The binder covers a surface of a DUF4426 domain-containing protein from Gammaproteobacteria where several β-strands meet short helices and their connecting loops. Aromatic and aliphatic side chains lie there alongside polar and charged ones.

Target sequence: MSKFFLVNLIASIMLFSLPSQAEQKAQLGNYEVHYVAFNSTFIPAEVAKIYGLQRSRYNGLINITVLDSKSANKTPVAVNISGTARNLIGNQKNLEFKEIREGESIYYIAELRHSNEETFRFKLTIDDGKSQQLLEFQQKFYVD

The starting design is a minibinder of 64 residues in three helices: MSEEEIERLANEAIKEFLKKYPEFDEKELRKQFKEHAKKQGGLEGAIRALQILQSLAQEAEKRQ

Predicted complex (target, then binder):
């Protein structure tokens, strides 16, 4: 059931490769790394409690997914992720990523407290046990 | 692809999600999905956020 739902969603994303839409992914070595941020209020309270995630309009979530770009199906890869988020004033926060596995999928989620319209520059080290890759991106967060 | 087609496909994805996880509030989910699509990653980012929610809900279900 869930595999068909995920497959349908992935197929929909491929069909919607719109020219005006920037992709939030990076090719790092042999890996395709996807990064997305969203508000923690996206998650129902019961689910957030199970994963120890705080639901708050001041708490954002960062998801990192690492895929082997050389495999035919872009197989998920288990990694160590560490790093920081630095706002535009220079205040830095250390990120703690939790690994969440569902079926064959592997997700890394970190929490980040933020103010309205606060922008952070992320510097993340992705370590597969043999080499390290650096992922940098910026993300603005909103309090709604 | 047209804006109407994008909206329809997003609605279908949310509808399929809520079929399996009816504890989510449809109105709030649509609101947040739409806001996410406007502010980061666009429709692709919003769909990925929904996939993450699905994965969290499925694993949480196994822990209950």

All complexes are modeled, so the structures and binding outcomes are predictions rather than measurements. Each step makes one replacement in the best binder so far, called the parent.

## Step 1: E44D

E44D shortens an acidic side chain in binder helix 3. The starting design has no reliable placement on the target, so no contacts can be assigned to E44. For predicted binding, the replacement is inconsequential. The variant is also unplaced, and the parent stays.

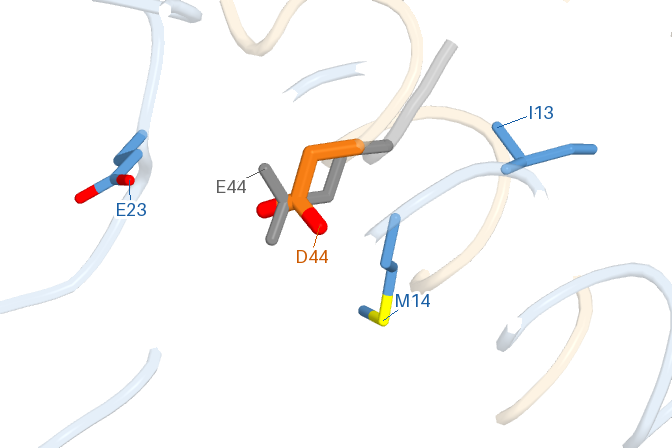
E44D near target I13, M14 and E23, with the old side chain in gray, the new one in orange and target residues in blue. Here and below, any dashes link polar atoms that lie close in one sampled model; the text counts only contacts that most of the models share.

## Step 2: F24V

F24V puts a small branched side chain in the binder's first loop, replacing a ring whose partners are unresolved. Of the parent and the variant, neither is predicted to bind better. With both placements uncertain, the tie says little about the ring's role, and F24 is retained.

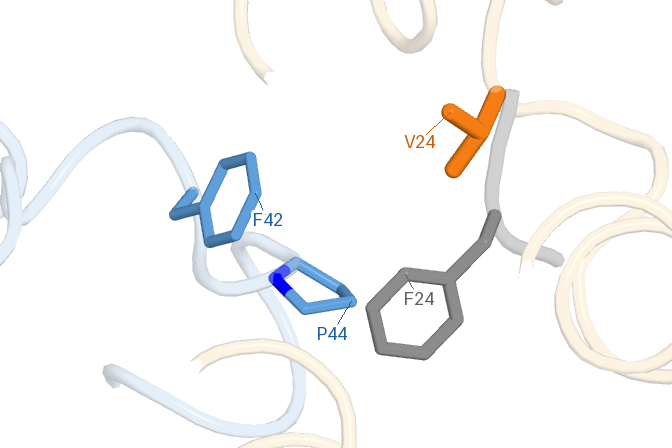
F24V with target F42 and P44.

## Step 3: E16I

E16I makes a charged position in binder helix 1 hydrophobic; the glutamate has no established contacts. Predicted recognition of the target is about equal to the parent's. The added nonpolar surface yields no defined complex and is not kept.

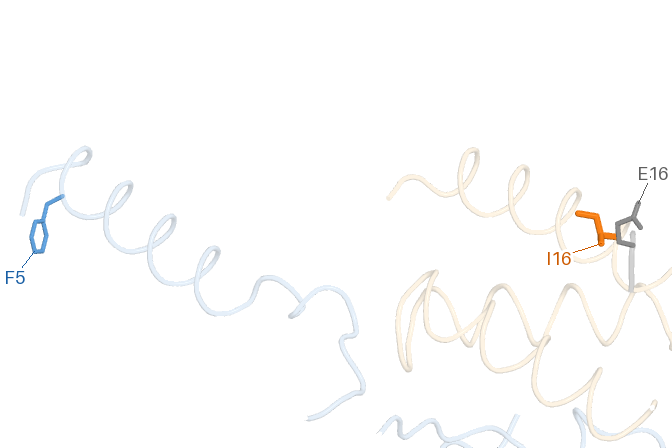
E16I with target F5.

## Step 4: L9M

L9M exchanges a leucine in binder helix 1, its contacts unknown, for the more flexible methionine. The replacement makes little difference to computed binding. The binder still has no clear position on the target, and L9 stays.

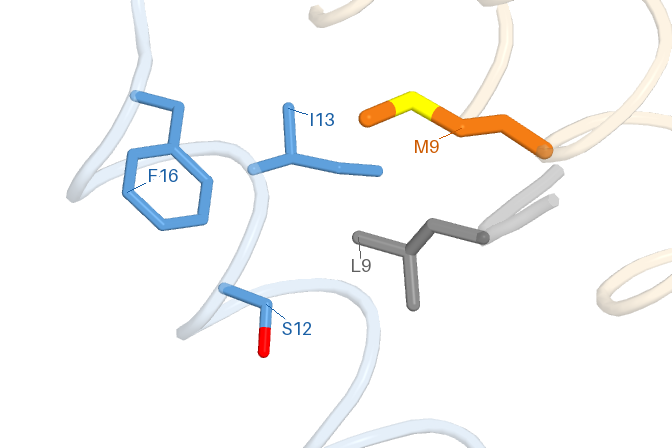
L9M with target S12, I13 and F16.

## Step 5: G41L

G41L replaces a glycine with no assignable partner in the loop between binder helices 2 and 3. Of the two designs, the parent is the better predicted binder and is kept. Neither docks convincingly, so contacts cannot explain the difference. Glycine may allow a turn that leucine makes less easily.

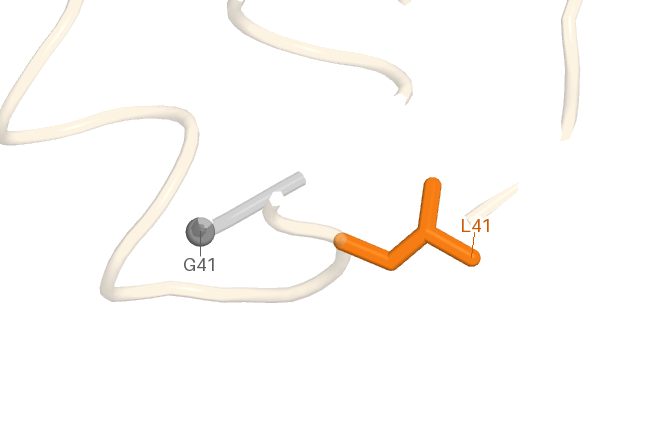
G41L, with the old binder laid onto the new pose and no target residue close enough to draw.

## Step 6: K39S

K39S removes a long, positive side chain of undetermined contacts from the end of binder helix 2. Modeled recognition of the target roughly matches the parent's. The interface remains undefined, and the lysine is retained.

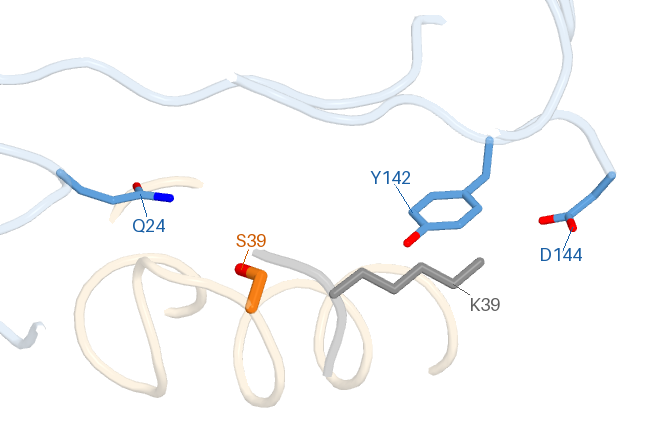
K39S with target Q24, Y142 and D144.

## Step 7: Q32E

Q32E turns an amide in binder helix 2, also without known partners, into an acid of similar size. The effect on predicted binding is negligible. The extra charge does not settle the binder onto a site, and the parent is unchanged.

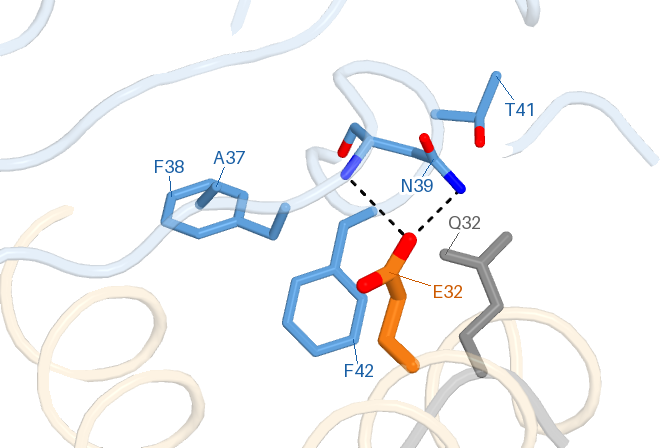
Q32E with target A37, F38, N39, T41 and F42.

## Step 8: I47W

I47W introduces a large aromatic ring into binder helix 3, where the isoleucine has no dependable contacts. Neither design is expected to bind better than the other. Greater bulk leaves the placement in doubt, and the starting design remains the parent.

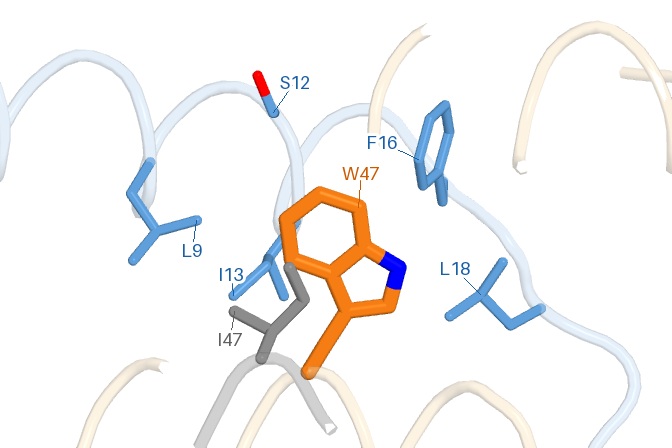
I47W with target L9, S12, I13, F16 and L18.

## Step 9: G45N

G45N adds a small amide near the start of binder helix 3, at a glycine whose contacts are unresolved. In this variant, predicted recognition of the target is improved over the parent. The binder now takes a defined position, with its N45 resting against V36 on a target strand. The side chain probably supplies a foothold that glycine lacks, and it may also reduce backbone flexibility. G45N is carried forward.

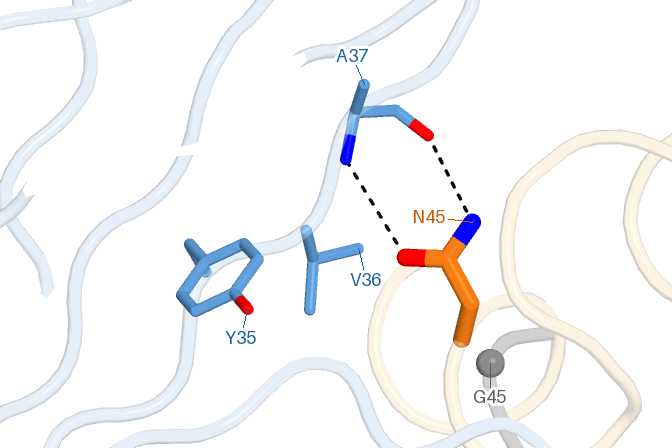
G45N with target Y35, V36 and A37.

## Step 10: F33N

F33N substitutes a small polar group for a ring in binder helix 2 that only grazes target F42. For predicted binding, the replacement is very harmful. The defined placement disappears, a larger loss than so light a contact would suggest. The ring may also support the binder's own hydrophobic core, and it is retained.

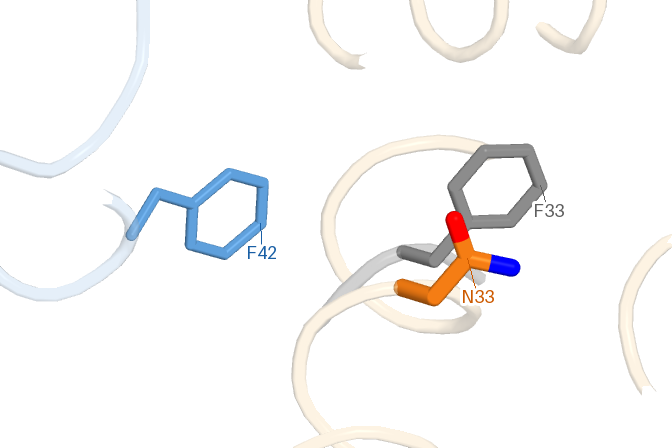
F33N with target F42.

## Step 11: A46L

A46L enlarges a residue in binder helix 3 that makes no consistent contact with the target. Of the two designs, the variant is by far the better predicted binder, and it becomes the parent.

The leucine has no consistent target contact either, but the binder shifts. Binder E23 gains a hydrogen bond to the backbone of target A45, and binder F33 now packs against target F42. The shift separates binder F24 from target I43 and binder Q51 from target I10, and breaks the hydrogen bond from binder S55 to target E102. The benefit appears indirect: leucine may fill space between the binder's helices and change how they meet the target.

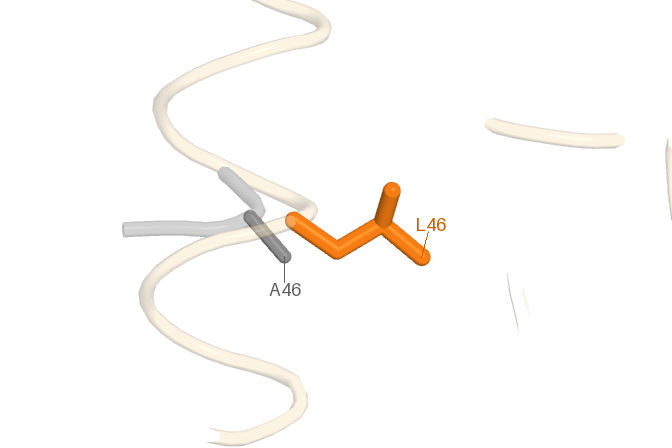
A46L, with no target residue close enough to draw.

## Step 12: A60I

A60I adds a branched side chain near the end of binder helix 3. The alanine nestles against target V47, I50 and Y51, and its backbone forms a hydrogen bond with that tyrosine. Predicted recognition is far poorer than in the parent. The variant has no reliable placement, probably because isoleucine is too large for this close fit against the target helix. Binder A60 stays.

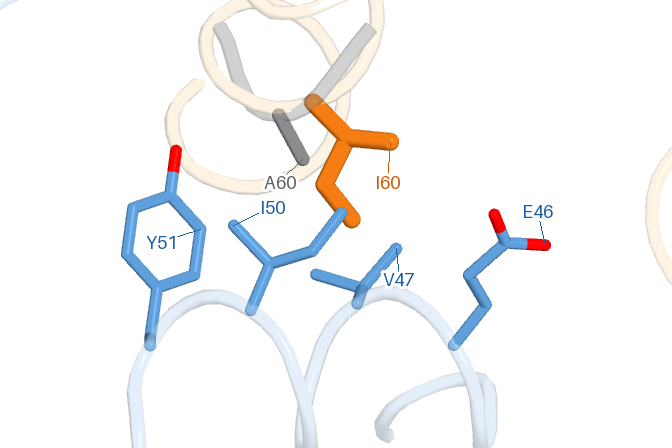
A60I laid onto the parent's pose, with target E46, V47, I50 and Y51.

## Step 13: A57V

A57V adds two methyl groups to an alanine in binder helix 3 that lightly brushes target V47. The replacement is harmful to modeled binding and is dropped.

Valine reaches target P44 and the binder moves, gaining a hydrogen bond from its Q40 to the backbone of target K140 and a salt bridge from its K62 to target E102. In exchange, binder E23 loses its packing against target P44, binder L53 leaves target F38, and binder Q40 no longer bonds to target Q139. The added bulk seems to displace the binder from a better fit.

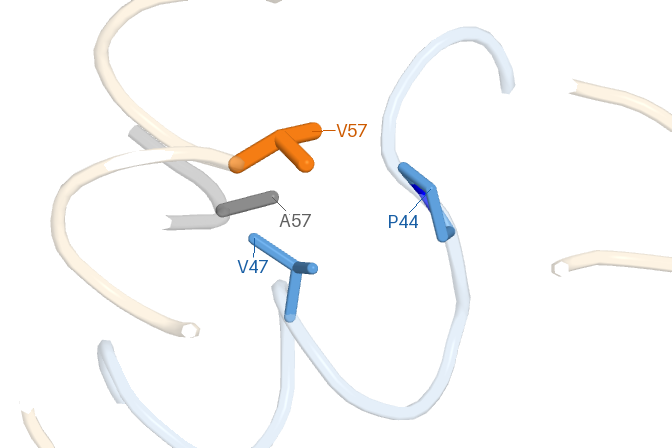
A57V with target P44 and V47, the old binder laid onto the new pose.

## Step 14: S55R

S55R places a long, positive side chain in binder helix 3, where serine lies against target E102 and Y107 and forms a hydrogen bond with the latter. The parent is predicted to be much the better binder and is kept. The variant no longer docks in a defined way. Although arginine could in principle pair with the glutamate, it probably cannot fit where the small hydroxyl does.

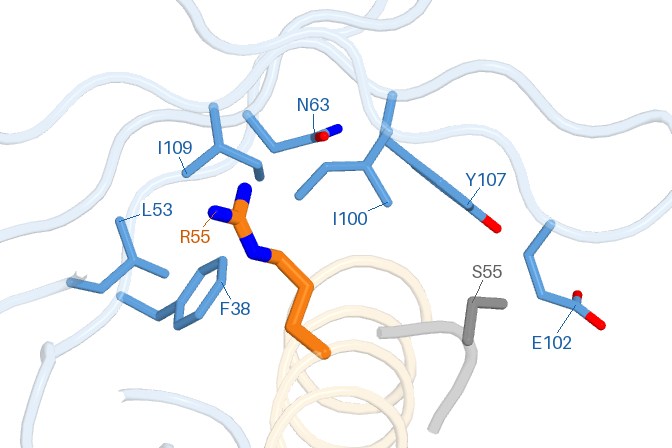
S55R laid onto the parent's pose, with target F38, L53, N63, I100, E102, Y107 and I109.

## Step 15: E23Y

E23Y alters the binder's first loop, where glutamate lies against target P44 and forms a hydrogen bond with the backbone of target A45. Computed recognition falls far below the parent's, so the glutamate stays. No trustworthy interface remains in the variant. A carboxylate suits an exposed backbone NH at the start of a helix, and tyrosine likely cannot reproduce that geometry.

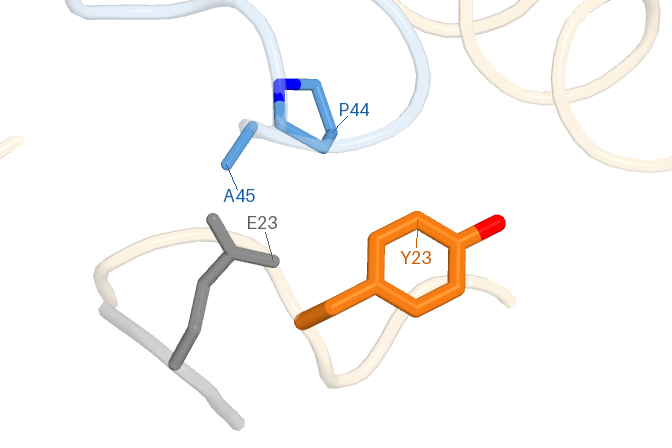
E23Y laid onto the parent's pose, with target P44 and A45.

## Step 16: N45D

N45D converts an amide in binder helix 3 to an acid of nearly the same shape. In the current parent, the asparagine forms a hydrogen bond with target Q24. The replacement severely impairs predicted binding and is discarded. The variant's position becomes uncertain. Since asparagine outperforms both glycine and aspartate, the site may need a side chain that donates a hydrogen bond, or may tolerate negative charge poorly.

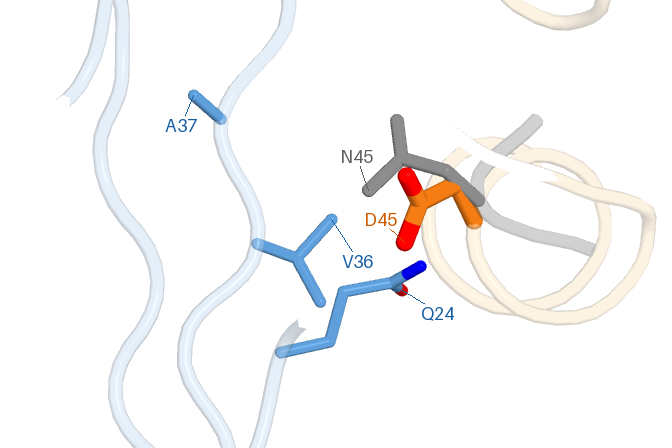
N45D laid onto the parent's pose, with target Q24, V36 and A37.

## Step 17: L29V

L29V shortens a side chain in binder helix 2 that has only marginal contact with target F42. Of the two designs, the parent is the better predicted binder by a wide margin and is retained. The variant cannot be placed reliably, which that slight contact hardly explains. Valine favors helices less than leucine and may also leave a gap within the binder.

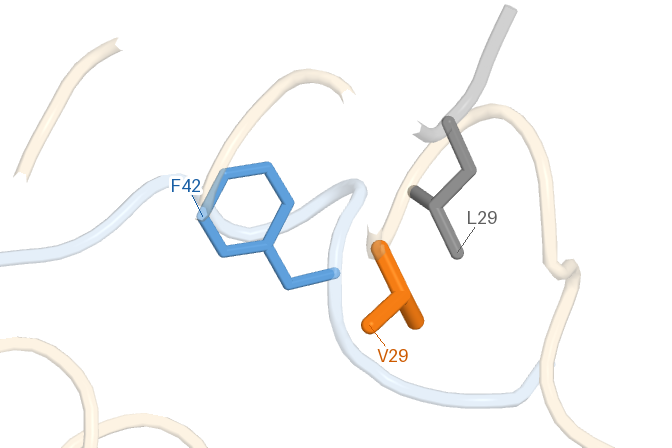
L29V laid onto the parent's pose, with target F42.

## Step 18: F24K

F24K puts a flexible, charged side chain in the binder's first loop, where the ring now lies against target F42 and P44. Expected recognition of the target is much poorer than in the parent, and the ring stays. The defined complex is lost, plausibly because lysine covers this nonpolar patch badly. The earlier tie with valine arose in a design with no settled interface to lose.

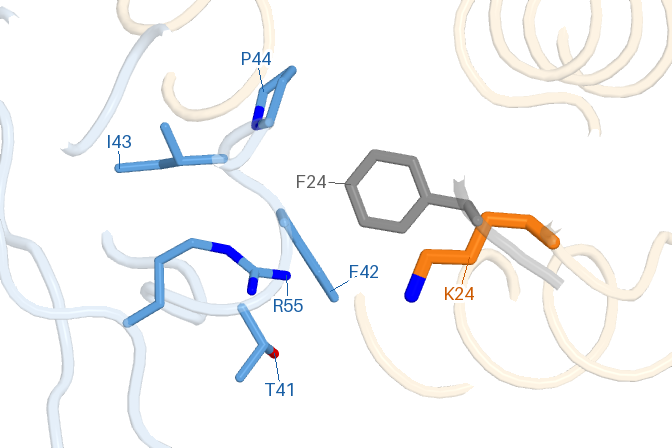
F24K laid onto the parent's pose, with target T41, F42, I43, P44 and R55.

## Step 19: A13L

A13L enlarges an alanine in binder helix 1 that has no persistent target contact. For predicted binding, the replacement is beneficial, and it is carried forward. Leucine likewise has no regular partner on the target, so direct contacts do not explain the gain. Tighter packing among the binder's helices is one possibility.

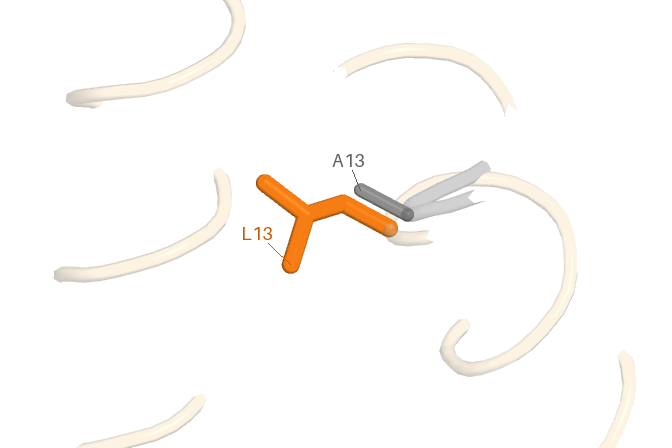
A13L, with no target residue close enough to draw.

## The resulting design

The best design carries A13L, G45N and A46L. It has a well-defined modeled interface and is predicted to bind far better than the starting design.

Final sequence: MSEEEIERLANELIKEFLKKYPEFDEKELRKQFKEHAKKQGGLENLIRALQILQSLAQEAEKRQ

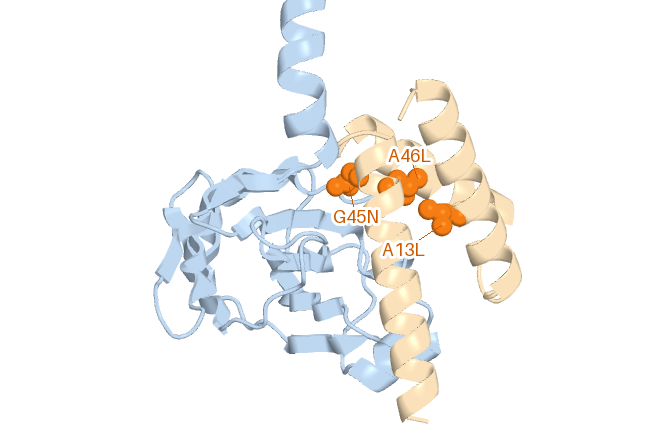
The whole final complex, with the target in pale blue, the binder in pale orange and the side chains that differ from the start as orange spheres.

## What the predictions favor

The predictions favor hydrophobic coverage of target F38, F42, I43 and P44. Binder A49, I52 and L53 meet target F38, binder F33, H36 and L53 meet target F42, and binder F17, Y21 and F24 gather around target P44.

Polar contacts border this patch. The favored binder residues are glutamate at 23 for the backbone of target A45, a neutral amide at 45 for target Q24, and a small hydroxyl at 55 for target Y107. Binder K39 also pairs with target D144, and binder R48 bonds to target H34, though no step tests either in the defined complex.

Added bulk is favored as leucine at binder positions 13 and 46, which lack steady target contacts, while alanine is preferred at 57 and 60, facing the target helix. The changes to avoid in the binder are crowding positions 55, 57 or 60, placing charge at 24 or 45, putting tyrosine at 23, and shrinking the hydrophobic residues at 29 or 33. On less certain structural evidence, the loop glycine at 41 is also best preserved.